# Side-chain choices for a nanobody against a DUF2057 protein

This site on a DUF2057 domain-containing protein from Gammaproteobacteria posed a problem of mixed chemistry. A binder had to cover nonpolar side chains on a helix and neighbouring strands while accommodating the polar and charged groups beside them, which are costly to bury without partners.

Target sequence: MLFFIAPPSQAAQVSFSDELELLNVDGHSNNNIDSSLELSPGSHVLVVRYRDLFEGVNADDPSTWVKSQPLFLQLVIDSNQITLAPPQLDDVNAANSYLKQPYLTVTPDVGANKELILQPMTSVIANVLSAKD

Starting nanobody (VHH): EVQLVESGGGVVQPGRSLRLSCAASGFTLSDYIMHWVRQAPGKGLEWIGWIMVNDVTDYNPSLKSLVTISRDDSTNTLYLQMNSLRAEDTAIYYCARQVVLGFKFTLGYWGKGTLVTVSS

In silico complex, binder last:
């Protein structure tokens, strides 16, 4: 029975799996090459890109990169530590299928995992331009 | 004060190329996601593309083969290269800076625009 989990009183440690490239945090470019950052409690907006290298089936087959377009994510920080990762993807076909409706698993230090839907930045911008009228 | 000033518009013949500029002041271009947007006469706004850190770009799929966005950090200037111009490319072209308001992305700062007319 879960009664309360207090929100973090200080910045939370946010970690990204190796497949994720963090491009933007709250509208600011990310130049940090570390796989983690600190975010204050509350809502944030991030831009990430998935990229991973899949080895060929046979020893002589070339490896294949699968890379996404930049993807928008709204993240609510309500734990002291979280990790963001795509699901485990075993081959190029799985990765390409995943990128049709991409999501990330959010694993907190305490509590249940959550899934967050990623949106193509082109979709987000189209909605912004429509609302300007 | 954040300011964006587009330039380089004018009358061009079909099939020609044109490069537009957007001079930015009051902020460093490479710190933000920057956009090009256009509005043809009597039409709504049409997104052209964006550029962000490390020259990561993306474009409206219908324009992807015709446009390239770049920037020069030493002059704090954003560029839009347009090739093989057509009459339907006649529009006012704007640069815009993305901002975050209410935990959402929006285009919070716009220039006044520069008019491109593609006409023989």
């Amino acid at each position: 029975m879960l009664f309360f989990i207090a929100p973090p009183s200080q910045a939370a440690q946010v970690s990204f799996s190796d497949e994720l490239e963090l491009l933007n945090v709250d509208g600011h470019s990310n130049n940090n090459i570390d796989s983690s950052l600190e975010l204050s409690p509350g809502s944030h907006v991030l831009v990430v890109r998935y990229r991973d290298l899949f080895e060929g089936v046979n020893a002589d087959d070339p490896s294949t990169w699968v890379k996404s377009q930049p993807l928008f994510l709204q993240l609510v920080i309500d734990s002291n530590q979280i990790t963001l990762a795509p699901p485990q993807l075993d081959d190029v076909n799985a990765a390409n299928s995943y990128l049709k409706q991409p999501y990330l698993t959010v694993t907190p230090d305490v509590g249940a995992n959550k899934e967050l839907i990623l949106q193509p930045m082109t979709s987000v911008i189209a909605n912004v331009l429509s609302a300007k009228d | 004060e954040v300011q964006l000033v587009e330039s380089g518009g004018g009358v061009v013949q079909p099939g020609r190329s044109l490069r537009l500029s957007c001079a930015a002041s009051g902020f460093t271009l490479s710190d933000y996601i920057m956009h090009w947007v256009r509005q043809a006469p009597g039409k709504g706004l049409e997104w052209i593309g964006w550029i962000m850190v490390n020259d990561v770009t993306d474009y409206n799929p219908s324009l992807k083969s015709l446009v390239t966005i770049s920037r020069d950090d030493s002059t704090n200037t954003l560029y839009l290269q347009m090739n093989s111009l057509r009459a339907e490319d006649t529009a006012i072209y704007y640069c815009a800076r993305q901002v975050v308001l209410g935990f959402k992305f929006t285009l919070g700062y716009w220039g006044k625009g520069t008019l491109v007319t593609v006409s023989s």

All structures were predicted, and each effect came from comparing computed interfaces, not from measurement. Residues are numbered sequentially along each chain rather than by an antibody scheme. Each candidate was made from the running best and compared with it.

## CDR1 at the strand edge and CDR3 beside the helix

D31L was predicted to make the nanobody bind worse. Binder Asp31, in CDR1, had hydrogen-bonded through its backbone to target Ser29. Leucine has the same backbone groups, but the candidate could not be placed reliably on the target, so no new contacts were available to explain the loss.

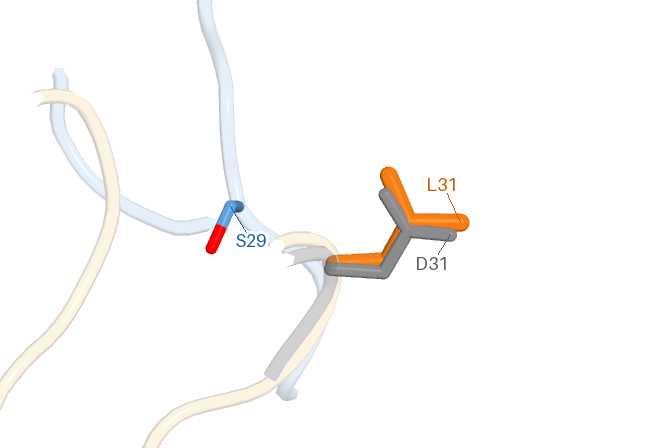
D31L beside target Ser29, with the old side chain in gray, the new one in orange and the target in blue. These views use one predicted model apiece and draw its polar contacts as dashes; the text goes by what most predictions agree on, which may be fewer bonds.

The F105K candidate was modelled as far less able to bind. Binder Phe105, in CDR3, had rested against target Phe72, Met121 and Val124, a nonpolar patch where strand meets helix. The lysine version had no dependable pose, plausibly because a charge is expensive to bury there.

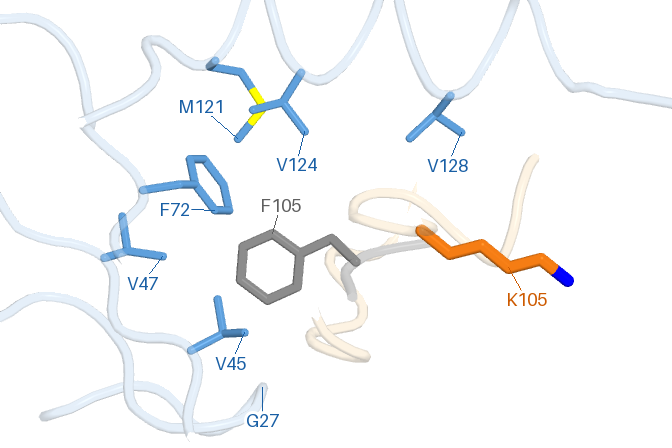
F105K among target residues including Val45, Phe72, Met121 and Val124.

There was reason to expect weaker binding from D31N. Asparagine keeps roughly the shape of aspartate without its charge, yet the complex was too uncertain to show whether the backbone bonds to target Ser29 survived.

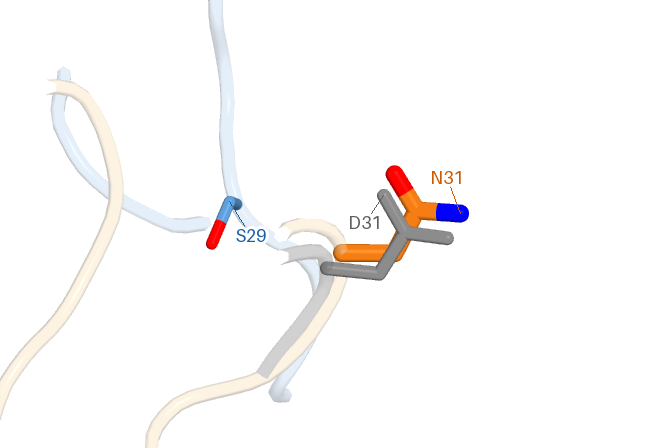
D31N next to target Ser29.

With F105E introduced, predicted binding weakened greatly. Glutamate replaced the ring that had covered target Phe72, Met121 and Val124, and no trustworthy arrangement emerged. Since both charges had fared badly, the patch probably needed a nonpolar partner. The starting design remained the running best.

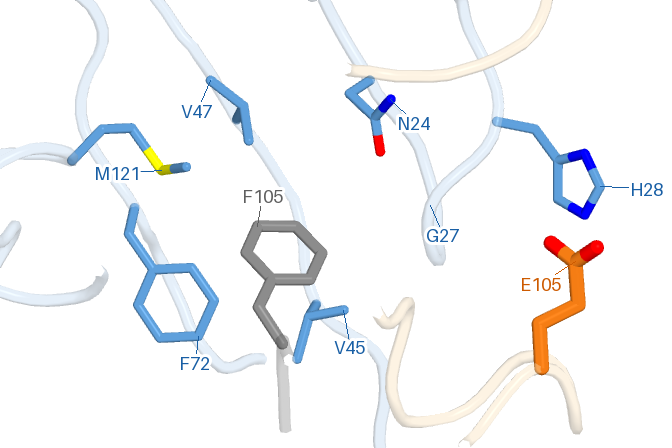
F105E laid onto the earlier design's pose, near target Val45, Val47, Phe72 and Met121.

## CDR2 around target Leu23, with changes in CDR3

V56L made the nanobody bind far better in the prediction. Binder Val56, in CDR2, had packed against target Leu23, whereas leucine lightly brushed Leu23, Arg49 and Pro70. Its longer reach may have suited this spot, although such faint contacts did not account for the size of the gain. This candidate became the running best.

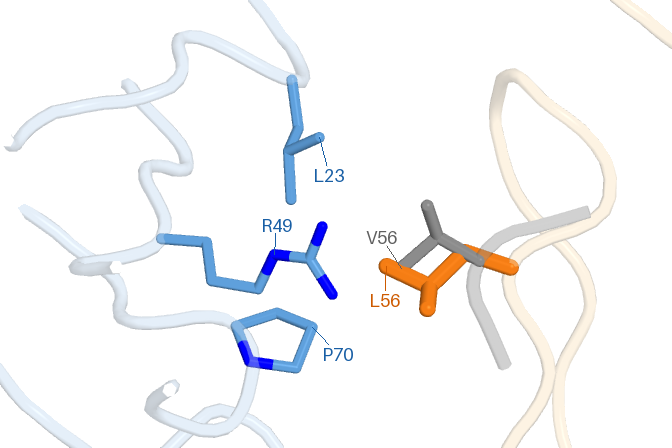
V56L with target Leu23, Arg49 and Pro70.

The candidate combining N54Y and G102N was computed to be better able to bind. In CDR2, Asn54 had only grazed target Glu21, while tyrosine lay against target Leu23 and hydrogen-bonded to the backbone of Asn30. Binder position 102, in CDR3, had no persistent target contact before or after. Tyrosine's ring and hydroxyl suit a mixed surface, but neither change was tested alone, so the credit could not be divided. Both were carried forward.

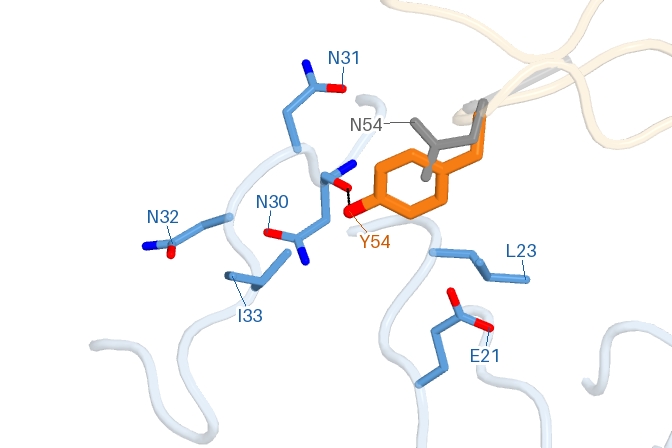
N54Y near target Glu21, Leu23, Asn30 and Asn31.

V53I together with F105I was expected to make binding neither stronger nor weaker. Binder Ile53 kept valine's contacts with target Leu23 and Ser29 and added Asn31. Binder Ile105 kept the phenylalanine's partners and added target Val45. However, binder Tyr54 lost its hydrogen bond to target Asn30, so gains and losses may have cancelled. The pair was not kept.

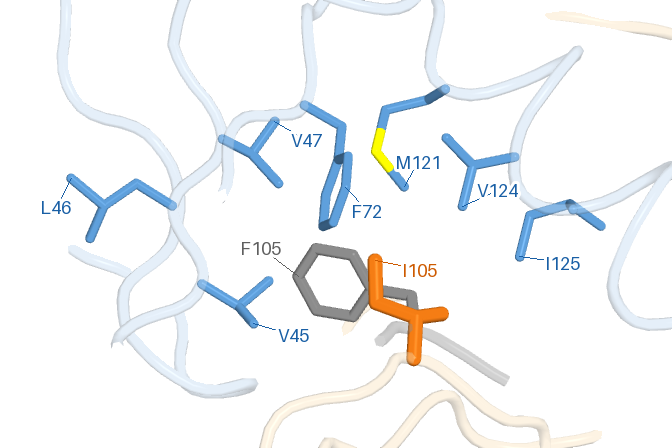
F105I, from the paired candidate, with target Val45, Phe72, Met121 and Val124.

## The surface around target Asn24 and Met121

When I33L was introduced, modelled binding weakened sharply. Binder Ile33, in CDR1, had sat against target Asn24. Leucine only skimmed Asn24 and Met121, and binder Trp50 lost a contact with target Thr122. The two isomers differ in where they branch, which suggested that shape mattered here beyond hydrophobicity.

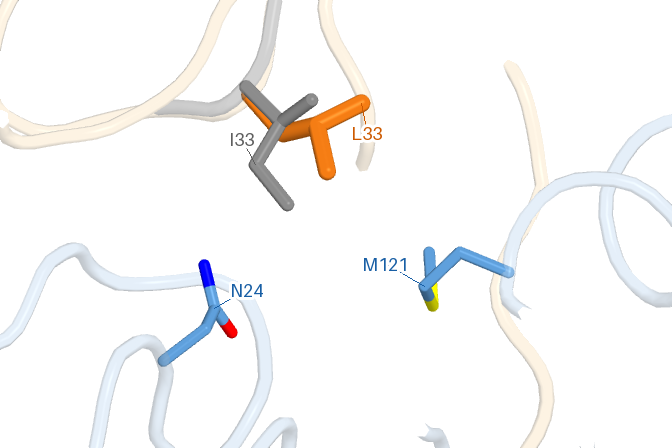
I33L with target Asn24 and Met121.

F105I alone was predicted to make the nanobody bind better. Isoleucine again retained target Phe72, Met121 and Val124 and gained Val45, although binder Met52 came away from target Leu23. The patch evidently did not require an aromatic ring, and a branched aliphatic group may have fitted it more closely. The result also implied that V53I had offset this benefit in the earlier pair. F105I joined the running best.

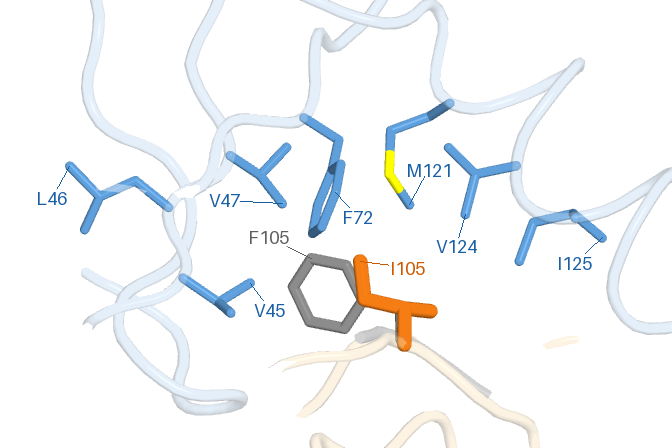
F105I among target Val45, Val47, Phe72, Met121 and Val124.

The W50I candidate was modelled as about equally able to bind. Binder Trp50, in CDR2, had spanned target Pro70, Met121, Thr122 and Ile125, while isoleucine scarcely reached Met121. Its neighbours changed partners: binder Ile33 gained target Phe72, and binder His35 and Trp47 gained target Met121 while losing Ile125 and Leu129, respectively. Binder Ile105 lost target Met121. This redistribution may have compensated for the missing ring, but Trp50 was retained.

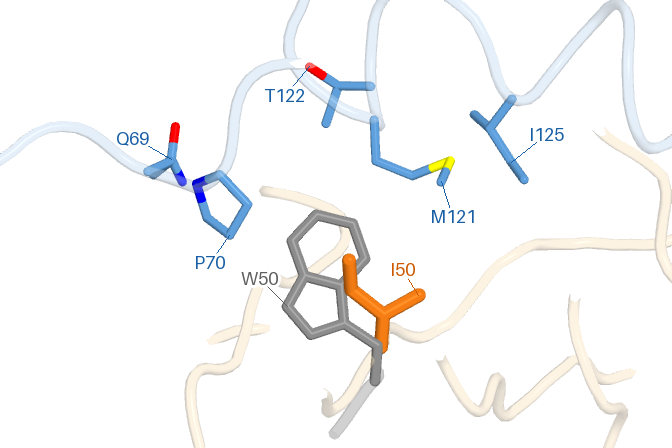
W50I facing target Pro70, Met121, Thr122 and Ile125.

## CDR1 and CDR2 around target Ser29

There was reason to expect weaker binding from Y32V combined with I33L. Binder Tyr32 had leaned on target His28 and made a backbone hydrogen bond to Ser29, whereas valine merely brushed Gly27 and Ser29. Binder position 33 traded its packing on target Asn24 for a glancing contact with Met121. Although binder Met52 regained target Leu23, CDR1 appeared more loosely seated. The part played by Y32V was not isolated.

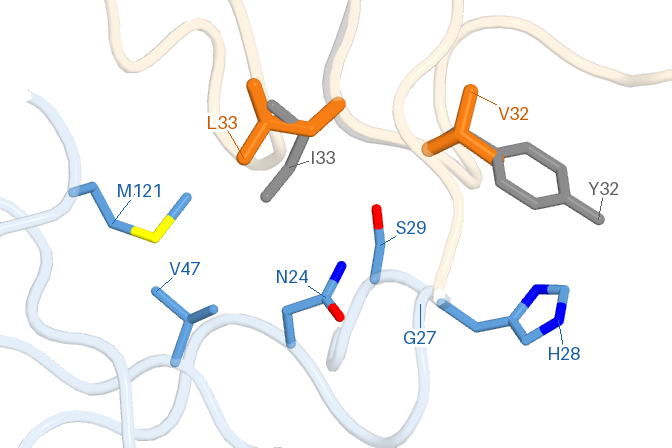
Y32V and I33L near target Asn24, Gly27, His28, Ser29 and Met121.

When D31N was introduced into the current running best, predicted binding stayed about the same. Asparagine preserved the backbone hydrogen bonding to target Ser29, while binder framework residue Leu45 lost target Lys132. The same change had hurt the starting design, so the intervening changes may have made the interface more tolerant. Asp31 was kept.

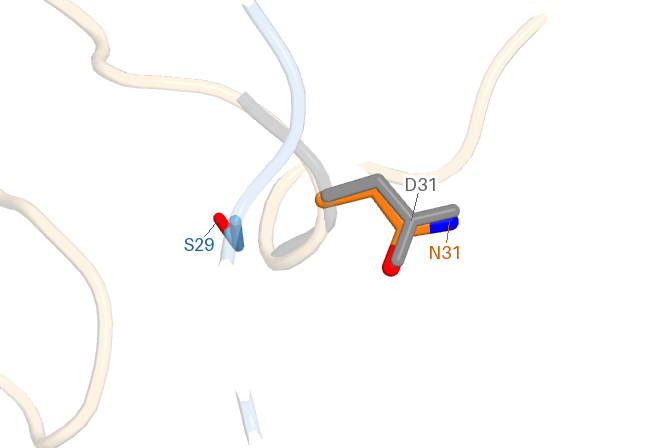
D31N in the running best, beside target Ser29.

V53S made the nanobody bind far worse in the prediction. Valine had fitted against target Leu23 and Ser29, but serine made only marginal contact with these and with Asn30 and Asn31. Binder Tyr54 lost its bond to target Asn30, though binder Met52 regained Leu23. With the earlier isoleucine result, this suggested a space suited to a nonpolar group of valine's size.

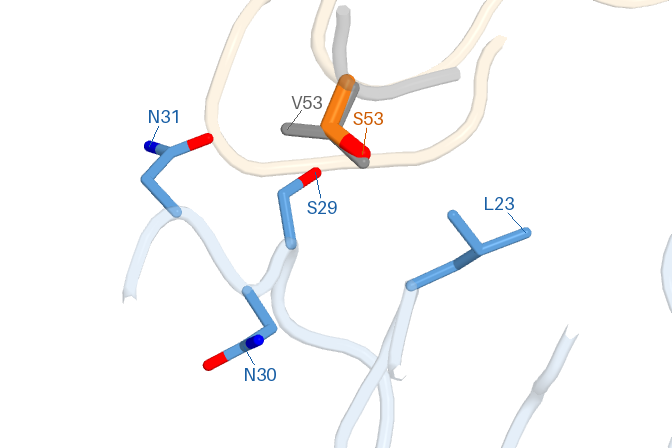
V53S with target Leu23, Ser29, Asn30 and Asn31.

## The helix face and the polar strand residues

The candidate carrying H35F and F103R was computed to be less able to bind. In CDR1, Phe35 touched target Ile125 as histidine had. In CDR3, Arg103 kept the packing on target Ser43 and the backbone bond to Gln74, and added a hydrogen bond to Ser43, but gave up Val45. Elsewhere, binder Gln98 bonded to target Asn24 and touched Gly27, and binder Met52 regained target Leu23. Against this, binder Ile33 lost target Asn24, and binder Ile105 lost target Val45 and Val124. The new polar contacts apparently did not repay the lost packing, although neither change could be blamed alone.

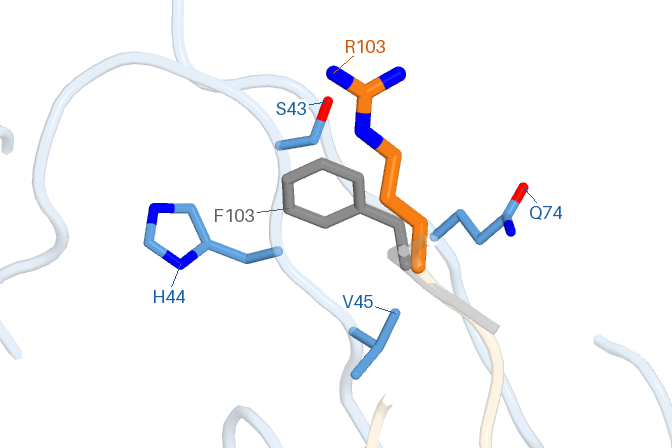
F103R beside target Ser43, His44, Val45 and Gln74.

L56Q was expected to leave binding essentially unchanged. Leucine's packing on target Leu23 gave way to hydrogen bonds from glutamine to target Glu21 and Arg49. Binder Tyr54 switched its bond from the backbone of target Asn30 to that of Asn31, and binder Met52 regained target Leu23. Position 56 seemed to accept either chemistry from a side chain longer than valine. Leu56 stayed.

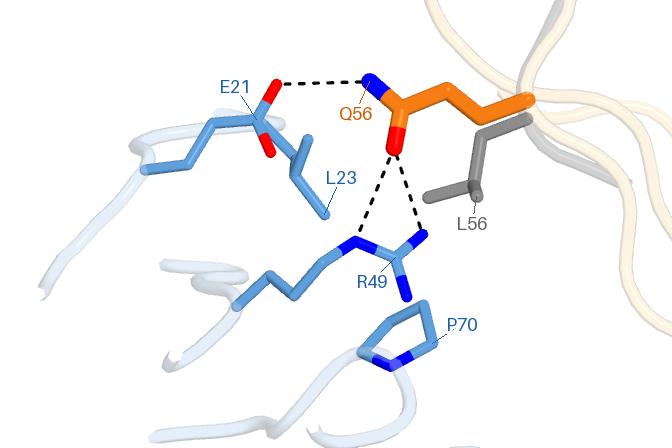
L56Q with target Glu21, Leu23, Arg49 and Pro70.

## The whole interface

The best design carried N54Y, V56L, G102N and F105I. It was predicted to bind far better than the starting nanobody, and its interface was modelled with confidence.

Final sequence: EVQLVESGGGVVQPGRSLRLSCAASGFTLSDYIMHWVRQAPGKGLEWIGWIMVYDLTDYNPSLKSLVTISRDDSTNTLYLQMNSLRAEDTAIYYCARQVVLNFKITLGYWGKGTLVTVSS

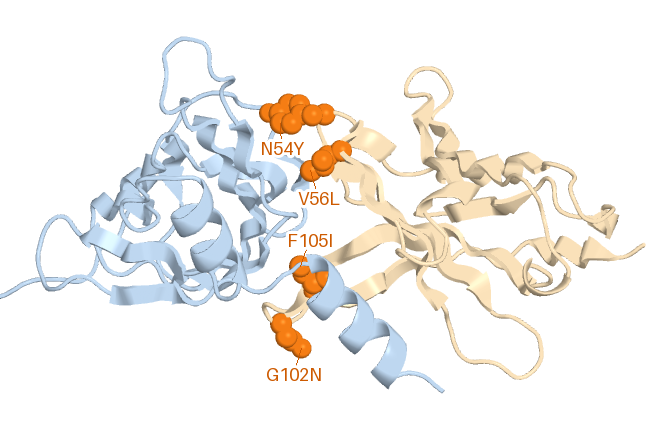
The final complex, with the target in pale blue, the binder in pale orange and side chains that differ from the start as orange spheres.

The predictions favored nonpolar cover for the target's helix and adjoining strands. Binder position 105 did best with isoleucine against target Val45, Phe72, Met121 and Val124. Binder Val100 and Phe103 also covered target Val45, while framework residues Val37, Leu45, Trp47 and Trp110, which were never varied, lay along the helix. Binder position 50 accepted tryptophan or isoleucine.

Along target Leu23 to Asn30, the predictions favored backbone hydrogen bonds from binder residues 30 to 32, supported by isoleucine at 33, valine at 53 and leucine or glutamine at 56. Tyrosine at 54 was favored in combination with Asn102. They argued most strongly against a charge at 105, leucine at 33 and serine at 53, and also against the H35F and F103R pair. Aspartate remained the safest choice at 31, where asparagine was tolerated only after other parts of the interface had improved.